# Fitting a minibinder to a Bacillota helix-turn-helix domain protein

The site on this target, a helix-turn-helix domain protein from Bacillota, poses a problem of mixed chemistry. Long charged side chains sit among hydrophobic ones on a helix, and the adjoining loops offer a similar blend of oily surface and polar groups. A binder has to cover the nonpolar parts without stranding a charge or a hydrogen-bonding group away from water.

The target sequence is: MRKKDTDKFFSVYREIGRKIAFYRNLRGLSQEELAAKIEVSTSHLSKIEALNTNISFSLDMLLLIAEGLDVDIAAFFNTTEVQNPYMRK

The starting design, a helical minibinder of 90 residues, is: HLPPAQKIKNALQIFVGLGYLVDLIQKYAGDKKLLKLANKIDKYLQKGKYKKAIKTLRKLKKEVKKKMKGKARKQAIAYIDKMIEAAKQQ

In silico complex, binder last:
């Protein structure tokens, strides 16, 4: 049978997670430091950022992360050149 | 004291590009060695060790050539090459 209807969005969550990892690195924060700052488990943050974990997370979680990183939430939805569908081979 | 905009853009492209590469590997190969190398690259990126990331990207490229075929292989190599070029400018 089919899985949950939202399984199709795991690639979007992974993309956002990679952006979280980037901005956390830009701020010079370890996963432990950011997790402590926003009062979430390090294990949960690690899964959100992971390359090969299919996970979703709430908007509240994303808002907490954005606040902890001092970035506008829109930064997690901006198009990058790598994801541009018009990149030529 | 802020990083130049182009340096930020290049680094963001590497972090996100690695995610796209893993999506491709999982879909068309599912190979544990390829995924282990991808995770090692991520660890070097997190530490700002771009030279070590490049060495590991080259190793991953070699393994992709062995283990992947067709269009998926070509796409994986293209992602790896773009990441190497962006990392060289860090």
């Amino acid at each position: 049978m089919r899985k949950k209807d939202t399984d199709k969005f795991f690639s979007v969550y992974r993309e956002i997670g990679r952006k979280i990892a980037f901005y956390r690195n830009l701020r010079g924060l370890s996963q432990e430091e950011l997790a402590a700052k926003i009062e979430v488990s390090t294990s949960h943050l690690s899964k959100i950022e992971a390359l090969n974990t299919n996970i979703s997370f709430s908007l509240d979680m994303l808002l907490l992360i954005a606040e902890g990183l001092d970035v506008d939430i829109a930064a997690f939805f901006n198009t990058t050149e790598v994801q541009n569908p018009y990149m030529r081979k | 004291h802020l990083p130049p905009a182009q340096k930020i853009k290049n680094a963001l492209q590497i972090f996100v590009g690695l995610g796209y590469l893993v999506d491709l590997i999982q879909k068309y190969a599912g190979d544990k060695k390829l995924l282990k190398l991808a995770n090692k690259i991520d660890k070097y990126l997190q530490k700002g060790k771009y030279k070590k990331a490049i060495k590991t990207l080259r190793k991953l490229k070699k393994e992709v050539k062995k283990k992947m075929k067709g269009k998926a292989r070509k796409q994986a190599i293209a992602y790896i090459d773009k990441m190497i070029e962006a990392a060289k400018q860090q």

All structures and outcomes here come from computed models judged at the interface, and none is measured. Each variant is made from the baseline, the best design so far, and compared with it. Replacements are always in the binder.

1. Leu18Ile seems, in the model, to diminish affinity. Both side chains reach from helix 1 to the target's Leu51, so no lost partner explains the result. Isoleucine branches closer to the backbone, which may suit either the helix or the local packing less well. Leu18 stays.

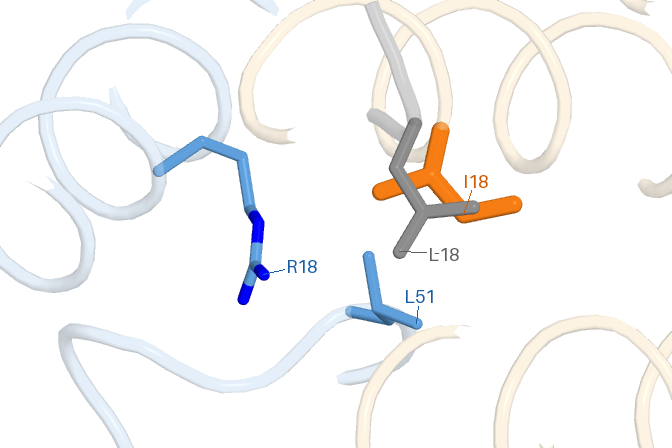
Leu18Ile, with the old side chain in gray, the new one in orange, and the target's Arg18 and Leu51 in blue. These views use one predicted model apiece and draw its polar contacts as dashes; the description keeps to bonds found in a majority of the models.

2. The Phe15Tyr variant is a keeper, predicted to bind the target better. This helix 1 residue retains its backbone hydrogen bond to the target's Arg18 and its packing against Ala21 and Phe22, while letting go of Asn25. The gains lie further along the helix: binder Val16 meets target Glu15, and binder Tyr20 adds a hydrogen bond to target Asn84 and contact with Pro85. The added hydroxyl has no evident partner, so it may act by subtly reseating the helix. This becomes the baseline.

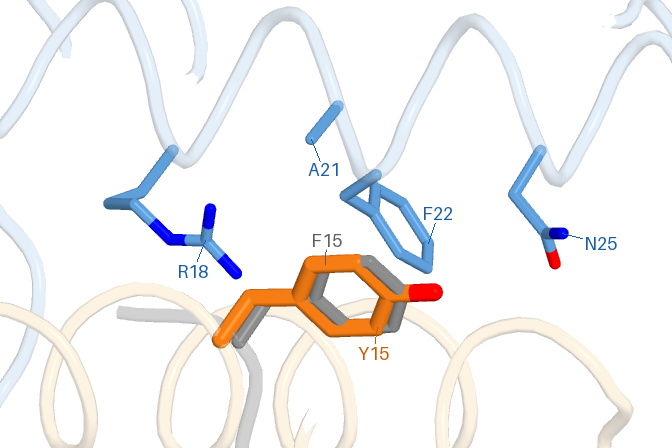
Phe15Tyr beside the target's Arg18, Ala21, Phe22 and Asn25.

3. Tyr20Ile and Asp42Ala are assessed together, and predicted binding is far weaker than the baseline's. In the baseline, Tyr20 hydrogen-bonds to target Glu15 and lies along the target loop from Val82 to Pro85, while Asp42, on helix 2, forms a salt bridge with target Arg18 and touches Leu51. The variant cannot be placed reliably on the target. Removing both polar anchors is a plausible cause, though their shares cannot be separated, and neither replacement is kept.

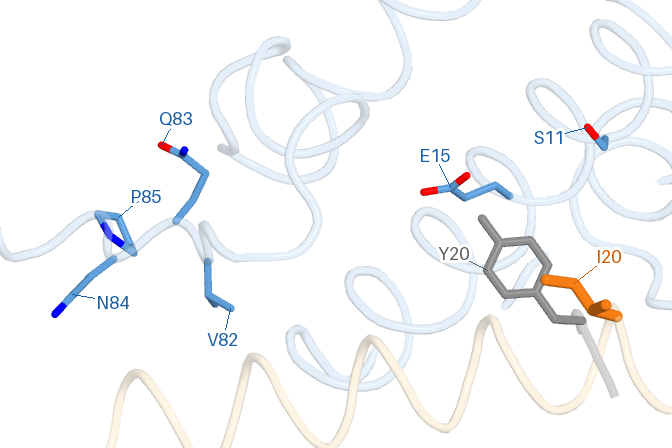
Tyr20Ile with the target's Ser11, Glu15 and the stretch from Val82 to Pro85.

4. With Tyr20Ser and Asn39Trp applied, binding is expected to be reduced. Serine holds none of the tyrosine's contacts, and position 39 on helix 2 only grazes target Leu51 with either side chain. The binder shifts, its Gln13 and Tyr79 leave target Val82, and its Asp23 loses a hydrogen bond to target Tyr86. Serine is probably too short to span the target's helix and loop, although the tryptophan may contribute. Both are dropped.

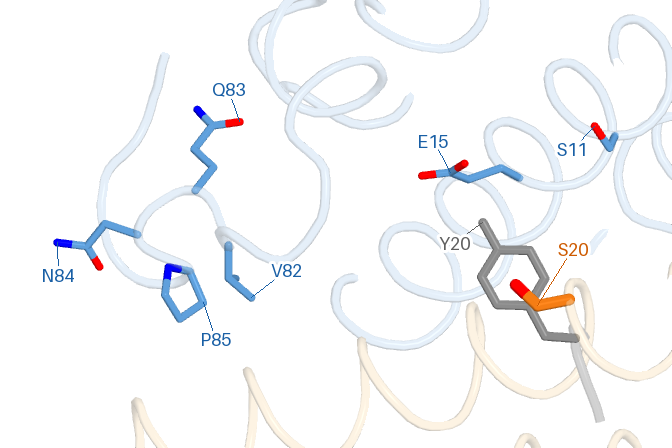
Tyr20Ser with the target's Ser11, Glu15 and Val82 through Pro85.

5. For Leu18Val, the computed binding outlook is negative. Valine still reaches target Leu51, but binder Gln13 loses its contact with target Val82. Valine and isoleucine both branch at the beta carbon and favor helices less than leucine does, which suggests that shape matters here as well as hydrophobicity. The baseline stands.

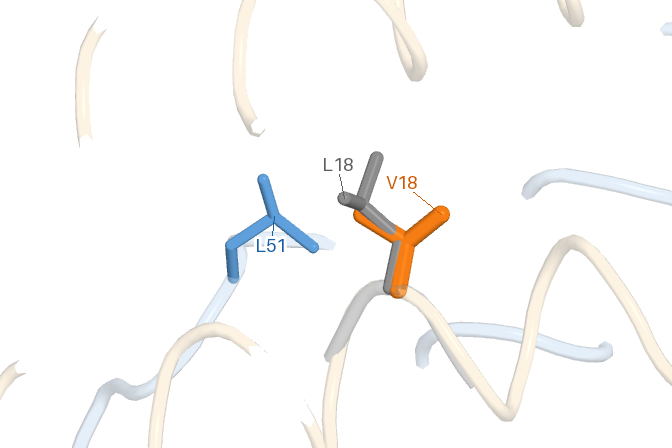
Leu18Val next to the target's Leu51.

6. The form carrying Leu18Gly and Lys27Arg is predicted to perform far worse than the baseline. Glycine gives up target Leu51 and only brushes Arg18, and binder Gln46 loses its hydrogen bonds to target Arg24 and Asn25. On helix 1, Arg27 settles against target Tyr86, which the lysine hardly reaches, and Tyr15 gains packing on target Arg18, but these do not compensate. A missing side chain and a more flexible helix at position 18 would fit the earlier results, though the pair is not separated. Neither goes forward.

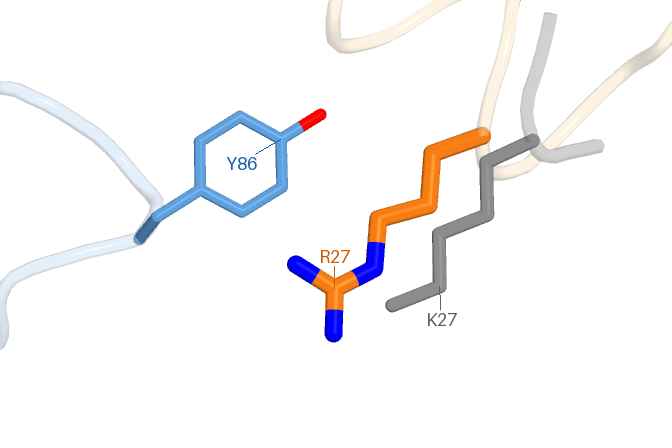
Lys27Arg next to the target's Tyr86.

7. Asn39Ile with Asp42Trp appears to lower modelled affinity. Position 39 remains at the fringe of target Leu51. Trp42 lies against target Arg18, Ala21 and Leu51 but cannot form the salt bridge, and the binder moves. Target Arg18 now pairs with binder Asp23 and the backbone of Gly19, releasing the backbone of Tyr15. Binder Ile8 gains target Leu26, while binder Leu12 and Gln13 lose target Lys19 and Val82, respectively. Bulk seems a poor substitute for the charge pair, with the caveat that two positions change. Both are set aside.

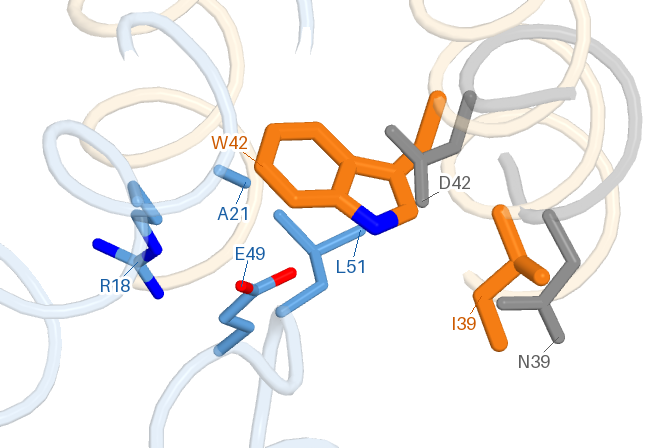
Asp42Trp and Asn39Ile with the target's Arg18, Ala21, Glu49 and Leu51.

8. The variant with Ile8Arg and Asp23Ser is one to keep, with better predicted binding. Near the start of helix 1, Arg8 rests on target Leu26, whereas isoleucine rests on Phe22. Further along, Ser23 stays against target Arg14 and Tyr86 but gives up the aspartate's salt bridge and hydrogen bond to them. Binder Gln26 now hydrogen-bonds to target Arg14 and the backbone of Asn52, and binder Leu24 reaches target Pro85. In exchange, binder Val16 leaves target Glu15, and binder Tyr20 loses its bond to target Asn84. The smaller serine may let its neighbors engage, but the credit belongs to the pair, and both join Tyr15 in the baseline.

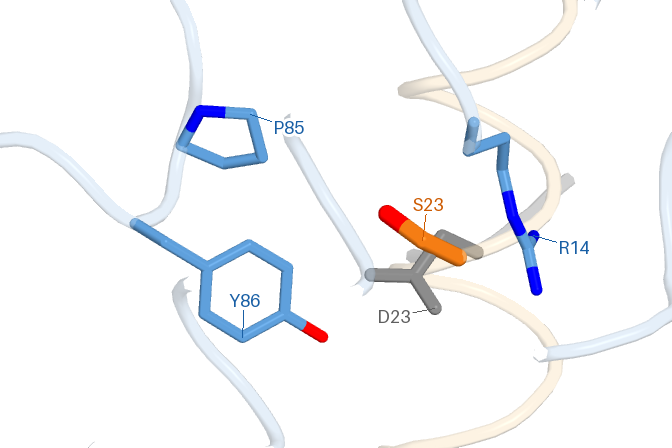
Asp23Ser among the target's Arg14, Pro85 and Tyr86.

9. The variant assessed here combines Gly17Ala and Gly30Lys, and its computed binding is weaker than the baseline's. The new methyl group on helix 1 turns a marginal approach to target Val82 into packing, while binder Leu24 loses target Pro85. Position 30 lies in a binder loop and has no lasting contact with the target in either form. Loop glycines often adopt backbone angles that other residues resist, so the cost could be indirect. The pair is not retained.

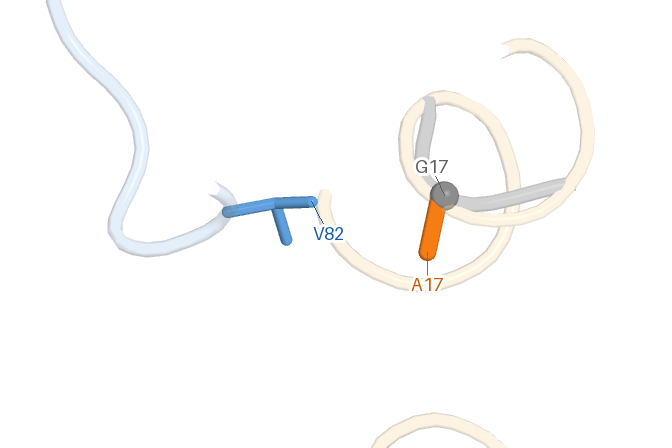
Gly17Ala beside the target's Val82.

10. With Gly17Ala applied alone, predicted binding is about maintained. Alanine again meets target Val82, so there is room for a methyl group but no clear reward. This points to Gly30Lys, alone or in combination, as the liability in the previous variant. The baseline keeps Gly17.

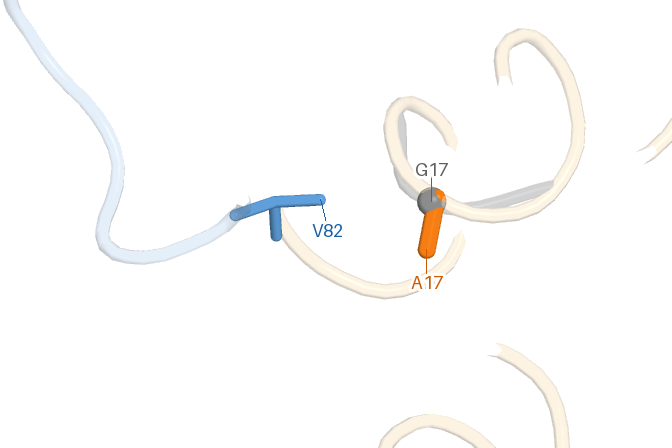
The single replacement Gly17Ala with the target's Val82.

11. For Tyr15Ser with Tyr79His, the predicted outlook is strongly negative. Ser15 hydrogen-bonds to target Arg18 but no longer covers Ala21 and Phe22. On helix 4, Tyr79 lies against target Val82 and Pro85 and bonds to the backbone of Gln83, whereas histidine only skims that loop. Binder Tyr20, Val22 and Leu24 also lose packing on target Gln83, Asn52 and Pro85, respectively. New contacts from binder Val16 to target Glu15 and from binder Ser23 to target Arg14 do not make up for this. The variant probably loosens its hold on helix and loop at once, and both tyrosines stay.

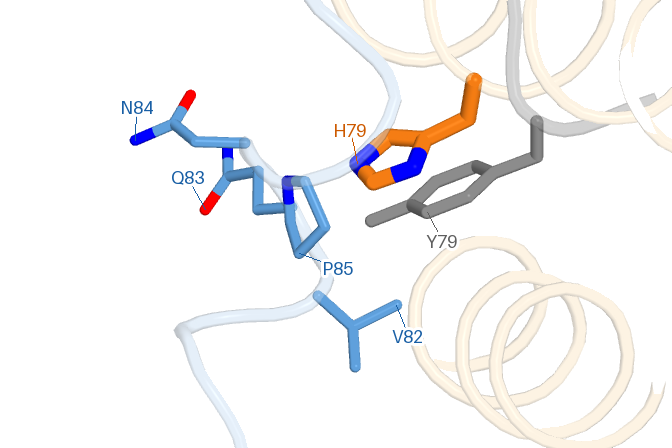
Tyr79His alongside the target's Val82, Gln83, Asn84 and Pro85.

12. Against the target, the form with Gly19Leu and Gln46Asp is modelled to perform far worse than the baseline. Gly19 on helix 1 makes glancing contact with target Arg14, Arg18 and Leu51. The variant docks differently, with Leu19 on target Leu62 and Phe77, and Asp46 on helix 2 lacks the glutamine's hydrogen bonds to target Arg24 and Asn25. Leucine may not fit where glycine lets the helix approach closely, and aspartate may be too short. Either could be responsible, and both are discarded.

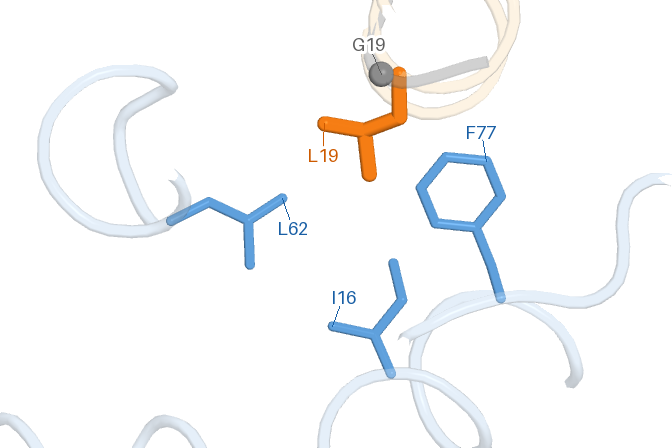
Gly19Leu, with the old binder laid onto the new pose, near the target's Ile16, Leu62 and Phe77.

13. Pro4Glu seems to diminish predicted affinity. Neither residue, at the beginning of helix 1, makes a persistent contact with the target. Further along, binder Val16 trades target Val82 for Glu15, and binder Tyr20 loses target Val82 and Pro85. The local contacts do not explain why these distant ones change. Pro4 remains.

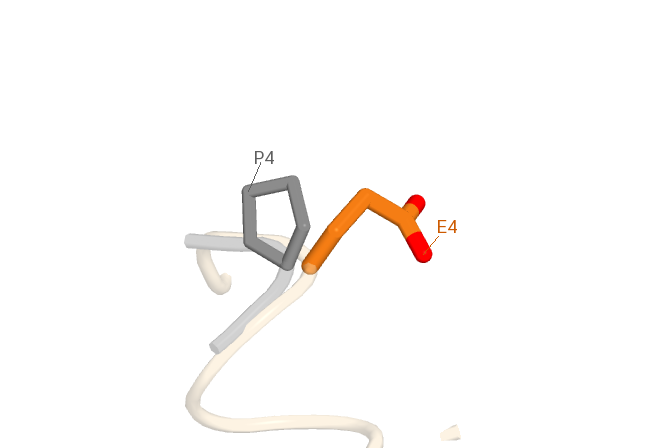
Pro4Glu, with no target residue close enough to be drawn.

14. The Lys9Met variant is one to drop, as it is expected to bind worse. Lys9 on helix 1 forms a salt bridge with target Glu81, while methionine, similar in length but uncharged, finds no stable partner. Binder Val16 moves from target Val82 to Glu15, and binder Leu24 leaves target Pro85. The charge pair plausibly helps hold this target loop against the binder.

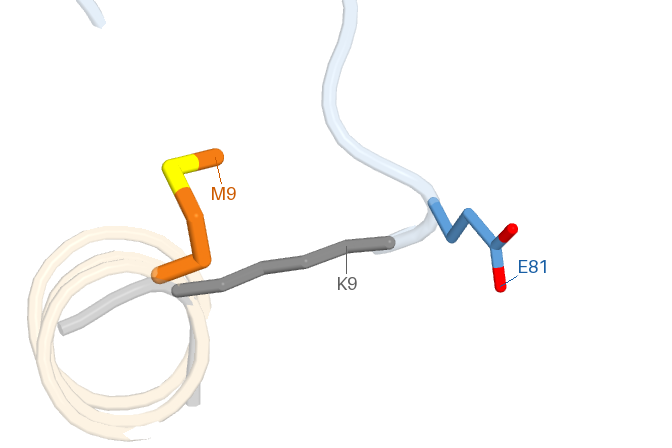
Lys9Met near the target's Glu81.

15. Gln46Asn is assessed on its own, and its modelled binding is weaker than the baseline's. Asparagine keeps the backbone hydrogen bond to target Asn25 but loses the bond to Arg24. The amide group is the same and the side chain is one methylene shorter, so reach is the likely explanation. Gln46 is retained.

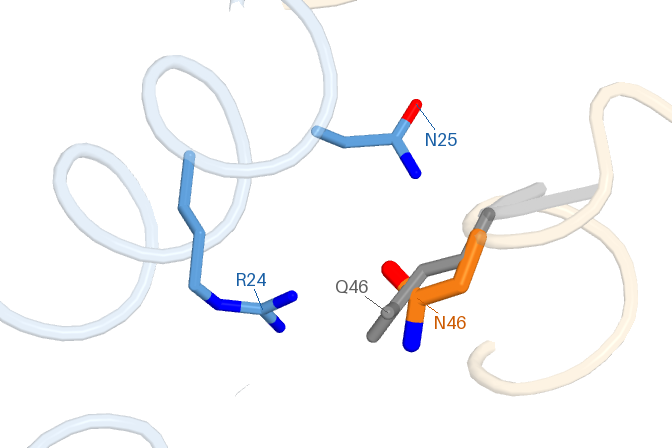
Gln46Asn with the target's Arg24 and Asn25.

16. With Tyr15Ile and Tyr20Ala applied, binding is predicted to fall sharply. The pair removes the ring that covers target Ala21 and Phe22, along with the ring that links target Glu15 to the loop from Val82 to Pro85. No dependable arrangement of the complex emerges, so there are no new contacts to read. The result fits an important role for these aromatic residues without ranking them, and the baseline is unchanged.

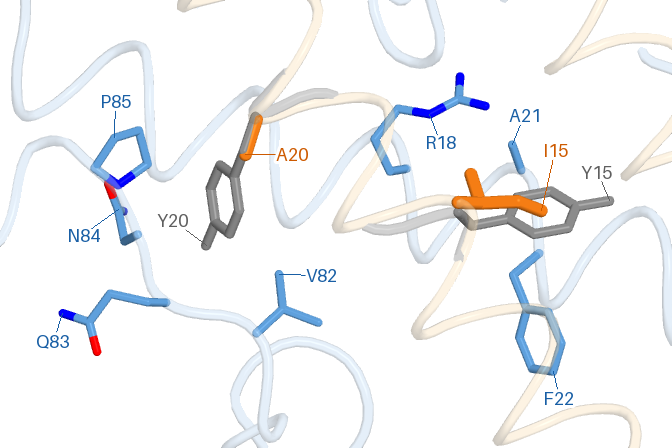
Tyr20Ala and Tyr15Ile, laid onto the earlier design's pose, with the target's Arg18, Ala21, Phe22 and Val82 through Pro85.

17. For Gln26Phe, the computed outlook is strongly negative. Gln26 on helix 1 hydrogen-bonds to target Arg14 and to the backbone of Asn52, against which it also rests. With phenylalanine, the model finds no convincing way to dock the binder. A ring cannot reproduce the amide's donor and acceptor, and its bulk may also crowd this polar corner. Gln26 stays.

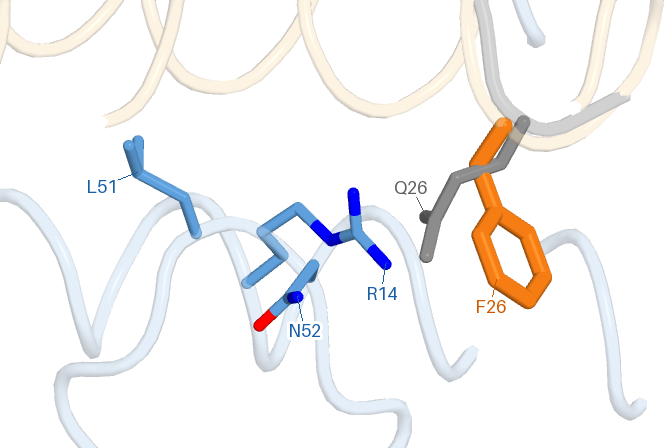
Gln26Phe, laid onto the earlier design's pose, with the target's Arg14, Leu51 and Asn52.

The best design overall is variant 8, which carries Ile8Arg, Phe15Tyr and Asp23Ser. It is predicted to bind far better than the starting design, and its interface is modelled with confidence.

Its sequence is: HLPPAQKRKNALQIYVGLGYLVSLIQKYAGDKKLLKLANKIDKYLQKGKYKKAIKTLRKLKKEVKKKMKGKARKQAIAYIDKMIEAAKQQ

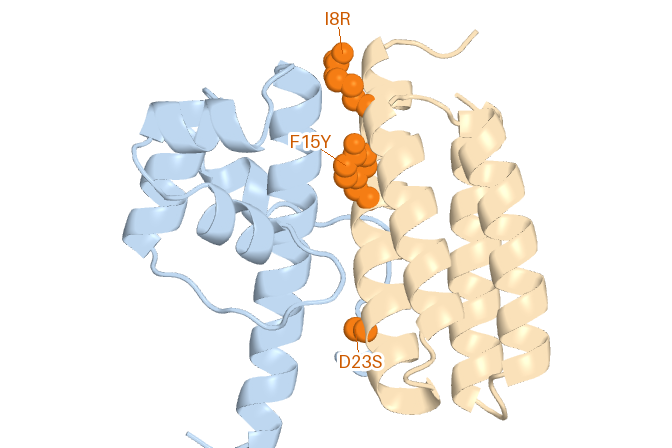
The whole final complex, with the target in pale blue, the binder in pale orange and the side chains that differ from the start as orange spheres.

For this target, the predictions favor a binder whose first helix carries most of the interface, supported by helices 2 and 4. They favor tyrosine at binder position 15, over target Ala21 and Phe22, and leucine at 18, against target Leu51. Tyrosines at binder positions 20 and 79 appear to hold the target loop from Val82 to Pro85, though that evidence comes from paired replacements. Binder Arg8 and Ser23 are likewise favored as a pair, which shows that a salt bridge can sometimes be given up when other contacts form.

The favored polar residues match their partners in charge and reach: lysine at binder position 9 for target Glu81, glutamine at 26 for target Arg14 and Asn52, glutamine at 46 for target Arg24, and probably aspartate at 42 for target Arg18. In the binder, the predictions argue against beta-branching at 18, phenylalanine at 26, a shorter side chain at 46 and glutamate in place of Pro4. Less certainly, they argue against shrinking the interface tyrosines or putting large side chains in place of Gly19 and Gly30.